A binder for this site on bacterial TsaE, a tRNA threonylcarbamoyladenosine biosynthesis protein, had to satisfy the backbone of an exposed strand while covering the mixed nonpolar and charged surface beside it. Substitutions were tried in a 66-residue minibinder, each trial building on the best design so far, the template. All structures and binding effects were computed, not measured.

Target: MQPDGVTPDLVFDRVSTAALEGVTKTMLNQIGAYRVCVLQGEMGSGKTTLVKAFGKALGVVDTMASPTFSLVNEYATKSGDRIYHFDLYRLKSANEVFDIGAEEYLYSGKYCFVEWPEKILTLLPEEYAEIRITVEDEHHRTIEFLLHGRKEEKRV

Starting binder: MRSRRRISRSPAEGYPDRLTLSATYPVGGDQMEVRVYTRPSDAERGRRKLERILEALEEFERERAQ

The predicted pose of the binder on its target:
Amino acid sequence: MQPDGVTPDLVFDRVSTAALEGVTKTMLNQIGAYRVCVLQGEMGSGKTTLVKAFGKALGVVDTMASPTFSLVNEYATKSGDRIYHFDLYRLKSANEVFDIGAEEYLYSGKYCFVEWPEKILTLLPEEYAEIRITVEDEHHRTIEFLLHGRKEEKRV
Amino acid sequence: MRSRRRISRSPAEGYPDRLTLSATYPVGGDQMEVRVYTRPSDAERGRRKLERILEALEEFERERAQ
């Protein structure tokens, strides 16, 4: 859902599988120092596929899969760092998020990719990236990218 | 293959104080479109942002082709 009056920072239309690596690396460049990235889109839109592409670009060495019952999976990268993948589709209440210590992950300074973020929006750091995926057809997606809480550019 | 720097600009529908800057990018035998939104007063900065994005995409493609 588009916030009132806010345009995305970047939009890719007709994104195919062949384009996904380049699109992912482009978004990582735009993310800069941000680390938390939320993913919005309908079931089957490709959110998990995109998280896997981010993991690959970041050097994740293990096979990635959407968390089923744990709400969050942790993955090691080749550099010895870690990234976190949240899938909150089955989240029933914010209490479950507190039970797994989500704030520790979200404020860790490590990449966090969050599918279905709606129930934890108030827990997100002020600075985070938002990606919205819309299905165009069987082989194509629209990907919208927006940085939240962007520090203002000082031009005086 | 070099980036195609054919950047189109148009009013951003629904946002009277914005321009849409866009370019078509060929990939995998298909066409992708890359768009940025900018204020008219920032159009040159927006164009350079889009150019850098297209250049980066081109470099990724060259590396894959090698």

Trial 1, p.Val34Glu/p.Phe60Tyr, altered a strand valine resting on target Phe12 and a helical phenylalanine against target Gly22 and Lys25. By prediction, the variant should bind far less tightly than the template. No reliable pose emerged. Burying a carboxylate against Phe12 was probably costly, although the tyrosine may have contributed.

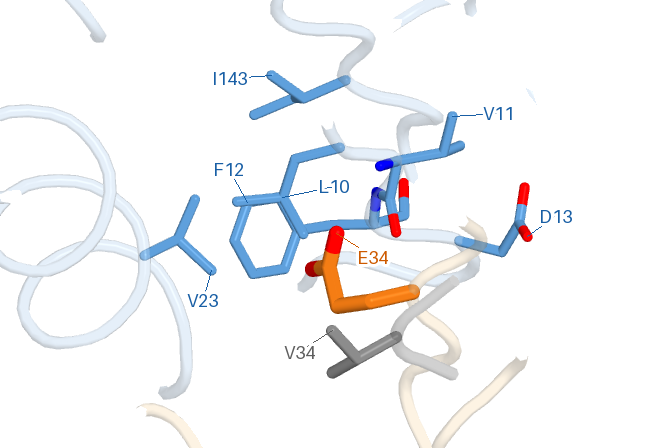
p.Val34Glu overlaid on the template's pose near target Phe12 and Val23 (old side chain gray, new orange, target blue). Dashes in these pictures mark polar contacts in a single prediction; the discussion ignores those that don't recur across predictions.

Trial 2, p.Lys49Leu/p.Arg64Lys, replaced helical residues hydrogen-bonded to the target backbone at Asp9 and Ala18, respectively. Upon substitution, the modelled complex formed about as readily. Both new side chains only grazed the target, suggesting that neither bond was essential.

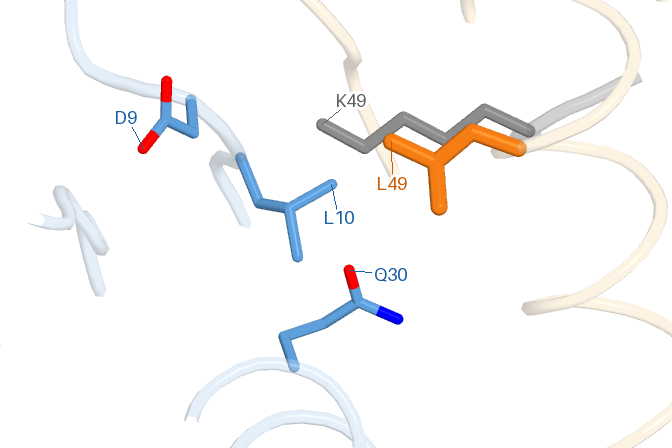
p.Lys49Leu with target Asp9, Leu10 and Gln30.

Trial 3, p.Gln31Ile/p.Lys49Ala, changed a strand residue with a backbone hydrogen bond to target Arg14, along with the lysine bonded to target Asp9. According to the prediction, the variant bound much like the template. Ile31 kept the bond, which needed no particular side chain, and Ala49 made no lasting contact.

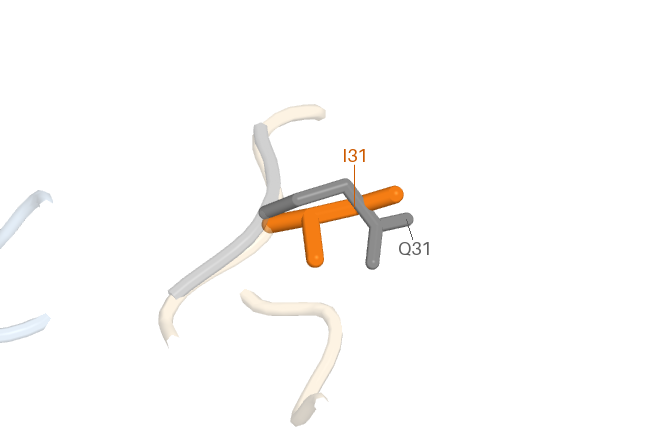
p.Gln31Ile, with no target residue near enough to draw.

Trial 4 was p.Met32Lys/p.Arg45Glu. The methionine lay against target Phe12, Ala19 and Val23, whereas the arginine merely brushed target Glu153. Owing to these substitutions, the predicted complex weakened greatly. Lys32 left Phe12 and Val23 for the backbone of target Arg14, Glu45 skimmed target Lys154, and binder Asp30 lost its contacts. A charge presumably suited the nonpolar patch poorly.

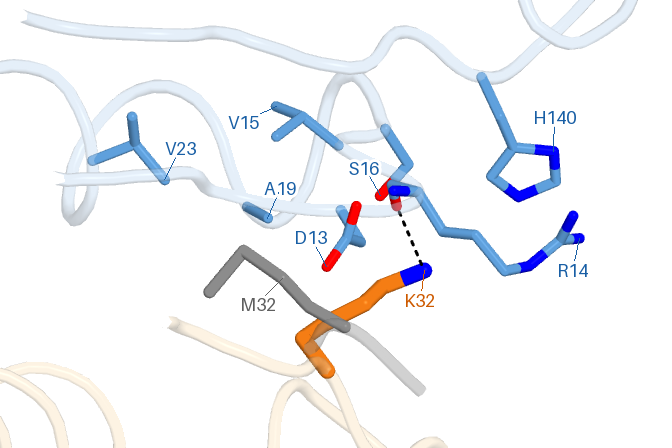
p.Met32Lys with target Arg14, Ala19 and Val23.

Trial 5, p.Glu33Pro/p.Arg45Leu, removed the same arginine and a glutamate whose backbone paired with target Asp13, bringing like charges close. The modelled variant engaged the target about as strongly as the template did. Pro33 retained a backbone bond and touched target Asp13 and Arg14; Leu45 had no steady partner. Relief of repulsion perhaps offset the loss of binder Gln31's backbone bond.

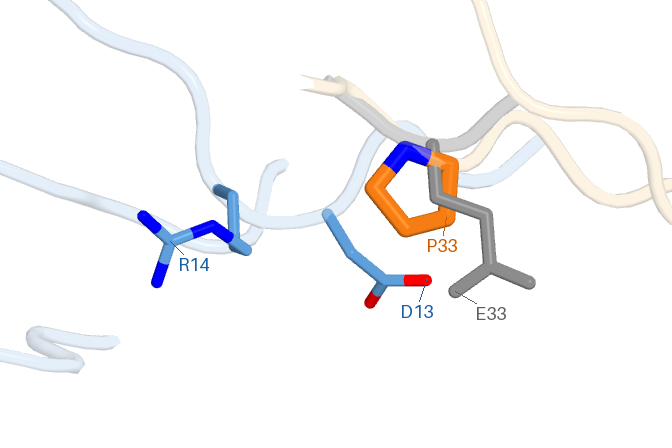
p.Glu33Pro with target Asp13 and Arg14.

Trial 6, p.Arg18His/p.Phe60Ile, exchanged a loop arginine that scarcely reached target Thr7 and the phenylalanine over target Gly22 and Lys25. The variant should bind more tightly, by prediction, and became the template. His18 settled against Thr7, while Ile60 added target Glu21 to the old contacts. Either closer fit could have explained the gain.

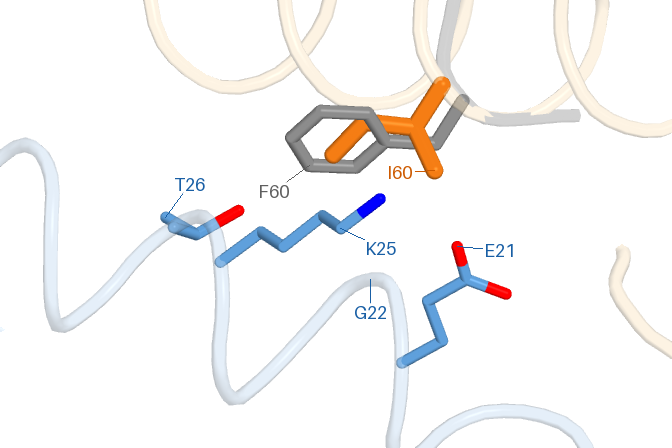
p.Phe60Ile with target Glu21, Gly22, Lys25 and Thr26.

Trial 7 was p.Tyr37Gln/p.Arg64Tyr. The strand tyrosine covered target Thr7 and Pro8, and the arginine now formed a salt bridge with target Glu21. Upon substitution, the computed complex formed far less readily. Both replacements made only glancing contact, and binder Lys49 lost its hydrogen bond. Removing the ring from Pro8 plausibly hurt, but its share was not isolated.

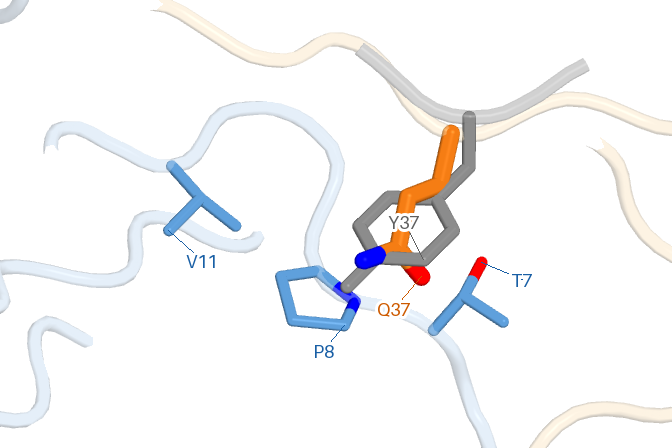
p.Tyr37Gln with target Thr7, Pro8 and Val11.

Trial 8, p.Met32Arg/p.Lys49Ala, revisited the methionine on target Phe12 and Val23 and the lysine bonded to target Asp9. According to the prediction, the variant bound far worse than the template. It could not be placed confidently. Since Ala49 had been tolerated earlier, the charge at position 32 was the likelier cause.

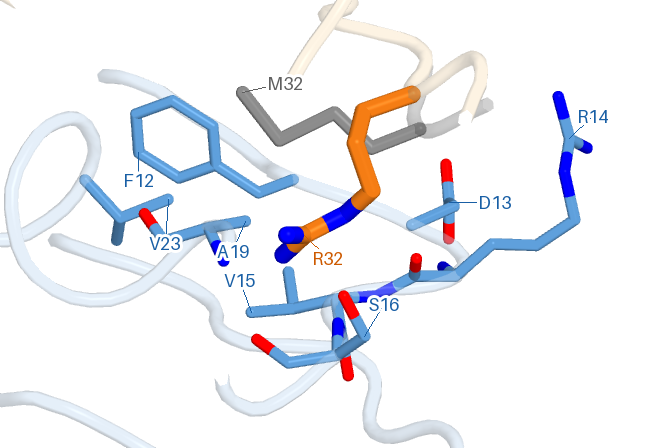
p.Met32Arg overlaid on the template's pose near target Phe12, Ala19 and Val23.

Trial 9, p.Arg5Phe/p.Arg64Leu, replaced a loop arginine without a steady partner and the arginine bridging to target Glu21. Owing to this pair, the predicted complex strengthened, and the variant became the template. Phe5 stayed free of the target, and Leu64 lay against Glu21, possibly using its methylene groups. With three packing contacts lost elsewhere, the contacts did not explain the improvement.

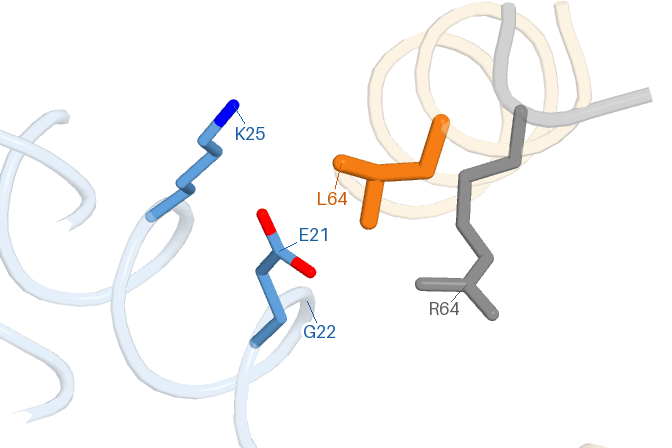
p.Arg64Leu with target Glu21, Gly22 and Lys25.

Trial 10 was p.Gly28Glu/p.Asp30Glu. The loop glycine hardly touched target Ala18; the aspartate formed a salt bridge with target Arg14 and a hydrogen bond to target His140. In the model, the variant engaged the target about as strongly as the template did. Glu30 kept only the His140 bond, for which Glu28's new packing on Ala18 may have compensated.

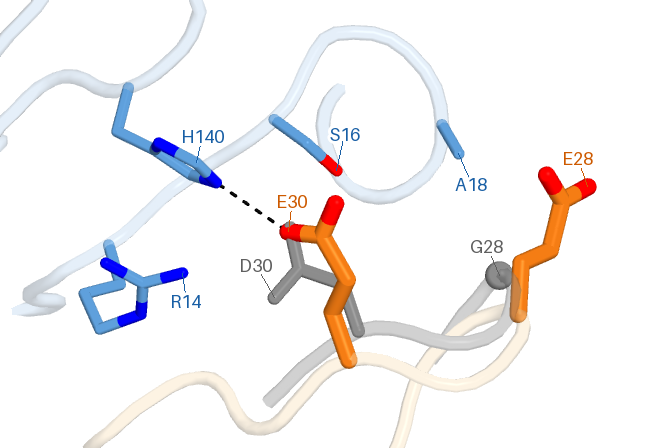
p.Gly28Glu/p.Asp30Glu with target Arg14, Ala18 and His140.

Trial 11, p.Gly28Tyr/p.Ile60Trp, enlarged that glycine and the isoleucine, which now rested on target Lys25 and Thr26. This variant should, as computed, bind less tightly than the template. Tyr28 reached target Ala18, and Trp60 lay over target Ala19, Glu21 and Gly22, while binder Leu64 lost Glu21. The indole may have crowded its neighbour.

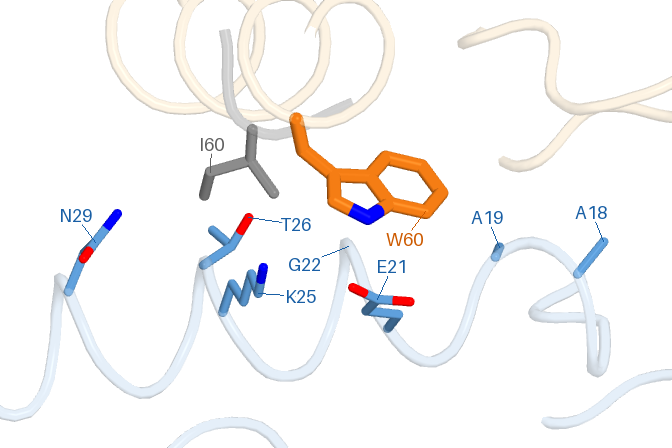
p.Ile60Trp with target Ala19, Glu21, Gly22 and Lys25.

Trial 12 was p.Arg35Leu/p.Ile53Lys. The arginine met target Val11 through backbone pairing and packing, and formed a salt bridge with target Asp13; the helical isoleucine contacted target Leu10 and Gln30. Upon substitution, the complex was predicted to form far less readily. No dependable pose remained. The missing ion pair, a charge beside Leu10, or both could have been responsible.

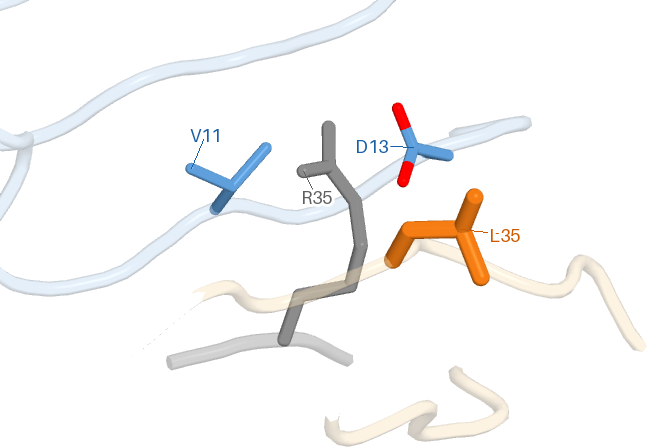
p.Arg35Leu overlaid on the template's pose near target Val11 and Asp13.

Trial 13, p.Asp30Asn/p.Met32His, changed the aspartate held by target Arg14 and His140 and the methionine on target Phe12, Ala19 and Val23. According to the prediction, the variant bound worse than the template. Asn30 had no lasting contact. His32 touched target Val15 and Ala19 and hydrogen-bonded to target Ser16, apparently too little to replace the acid's interactions and the cover over Phe12 and Val23.

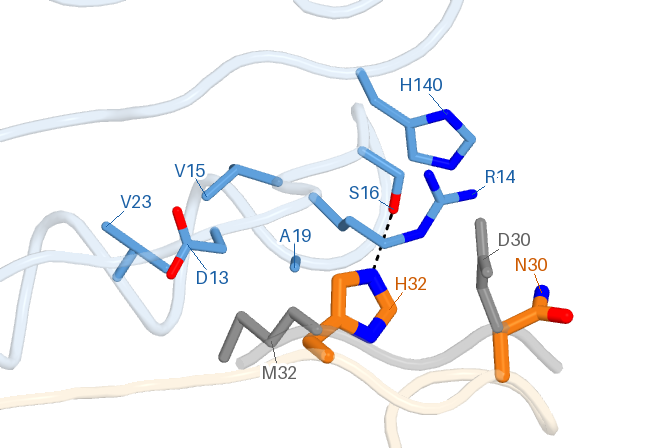
p.Asp30Asn/p.Met32His with target Arg14, Ser16, Ala19 and His140.

Trial 14, p.Leu57Met/p.Glu61Lys, altered a helical leucine against target Gly22 and a glutamate just reaching target Ala19 and Gly22. With these substitutions, the modelled complex stayed about as stable as before. Met57 contacted target Phe12 and Thr26, and Lys61 had no steady partner. One nonpolar side chain seemingly served as well as another at position 57.

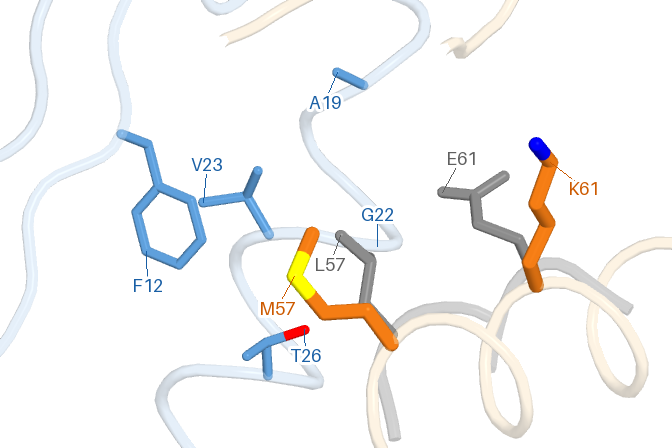
p.Leu57Met/p.Glu61Lys with target Phe12, Gly22 and Thr26.

Trial 15 was p.Tyr15Thr/p.Lys49His. The loop tyrosine lay on target Val6 and Thr7 and hydrogen-bonded to the Val6 backbone; the lysine bonded to target Asp9. The computed variant engaged the target less strongly than the template did. Thr15 lost those contacts, binder His18 left Thr7, and His49 only brushed target Gln30. Given the earlier tolerance at position 49, the tyrosine probably mattered more.

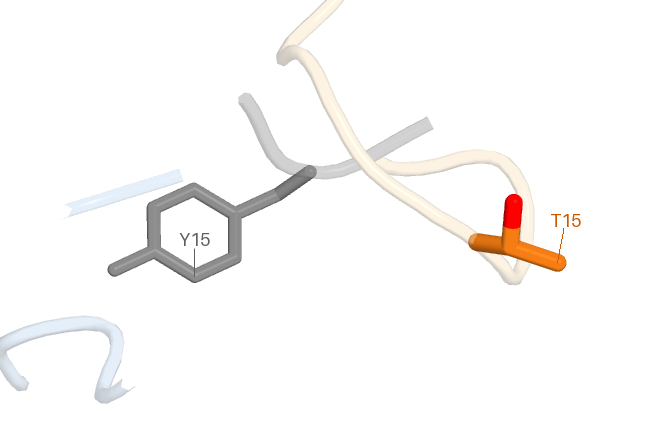
p.Tyr15Thr, with the template overlaid on the new pose and no target residue near enough to draw.

Trial 16, p.Ile53Thr/p.Leu57Arg, replaced the isoleucine on target Leu10 and Gln30 and the leucine on target Gly22. By prediction, the variant should bind far less tightly than the template. The pose shifted, neither new residue kept a steady contact, and binder Tyr15 lost its hydrogen bond. The binder helix likely needed its nonpolar face.

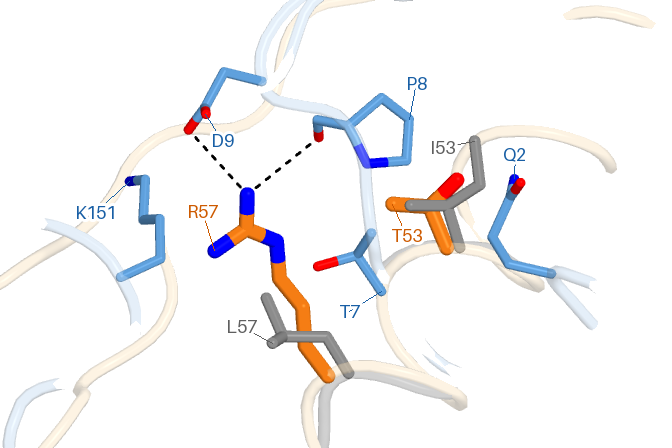
p.Ile53Thr/p.Leu57Arg, with the template overlaid on the new pose, near target Gln2, Thr7, Pro8 and Asp9.

The best design was that of trial 9, p.Arg5Phe/p.Arg18His/p.Phe60Ile/p.Arg64Leu relative to the start. It had a confidently modelled interface and was predicted to bind far better than the starting binder.

Final binder: MRSRFRISRSPAEGYPDHLTLSATYPVGGDQMEVRVYTRPSDAERGRRKLERILEALEEIERELAQ

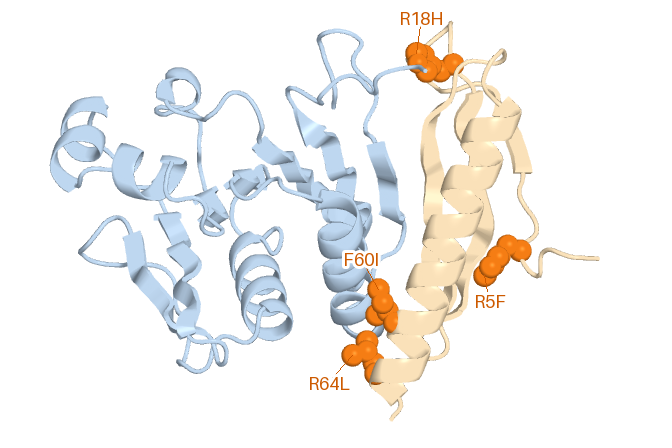
The final complex, with TsaE pale blue, the binder pale orange and substituted side chains as orange spheres.

Although paired substitutions left individual contributions uncertain, the predictions favored a binder strand paired with target Val11 to Arg14, with nonpolar Met32 and Val34 covering target Phe12. They favored an acid at binder position 30 near target Arg14 and His140, Arg35 opposite target Asp13, and tyrosines at binder positions 15 and 37 over target Val6 to Pro8. On the binder helix, they favored medium-sized aliphatic residues at 53, 57, 60 and 64, facing target Leu10 and the target helix. Binder positions 31, 33, 45, 49 and 61 appeared permissive. The changes to avoid, as predicted, were charges at 32, 34, 53 or 57, loss of either tyrosine, and probably bulky rings at 60.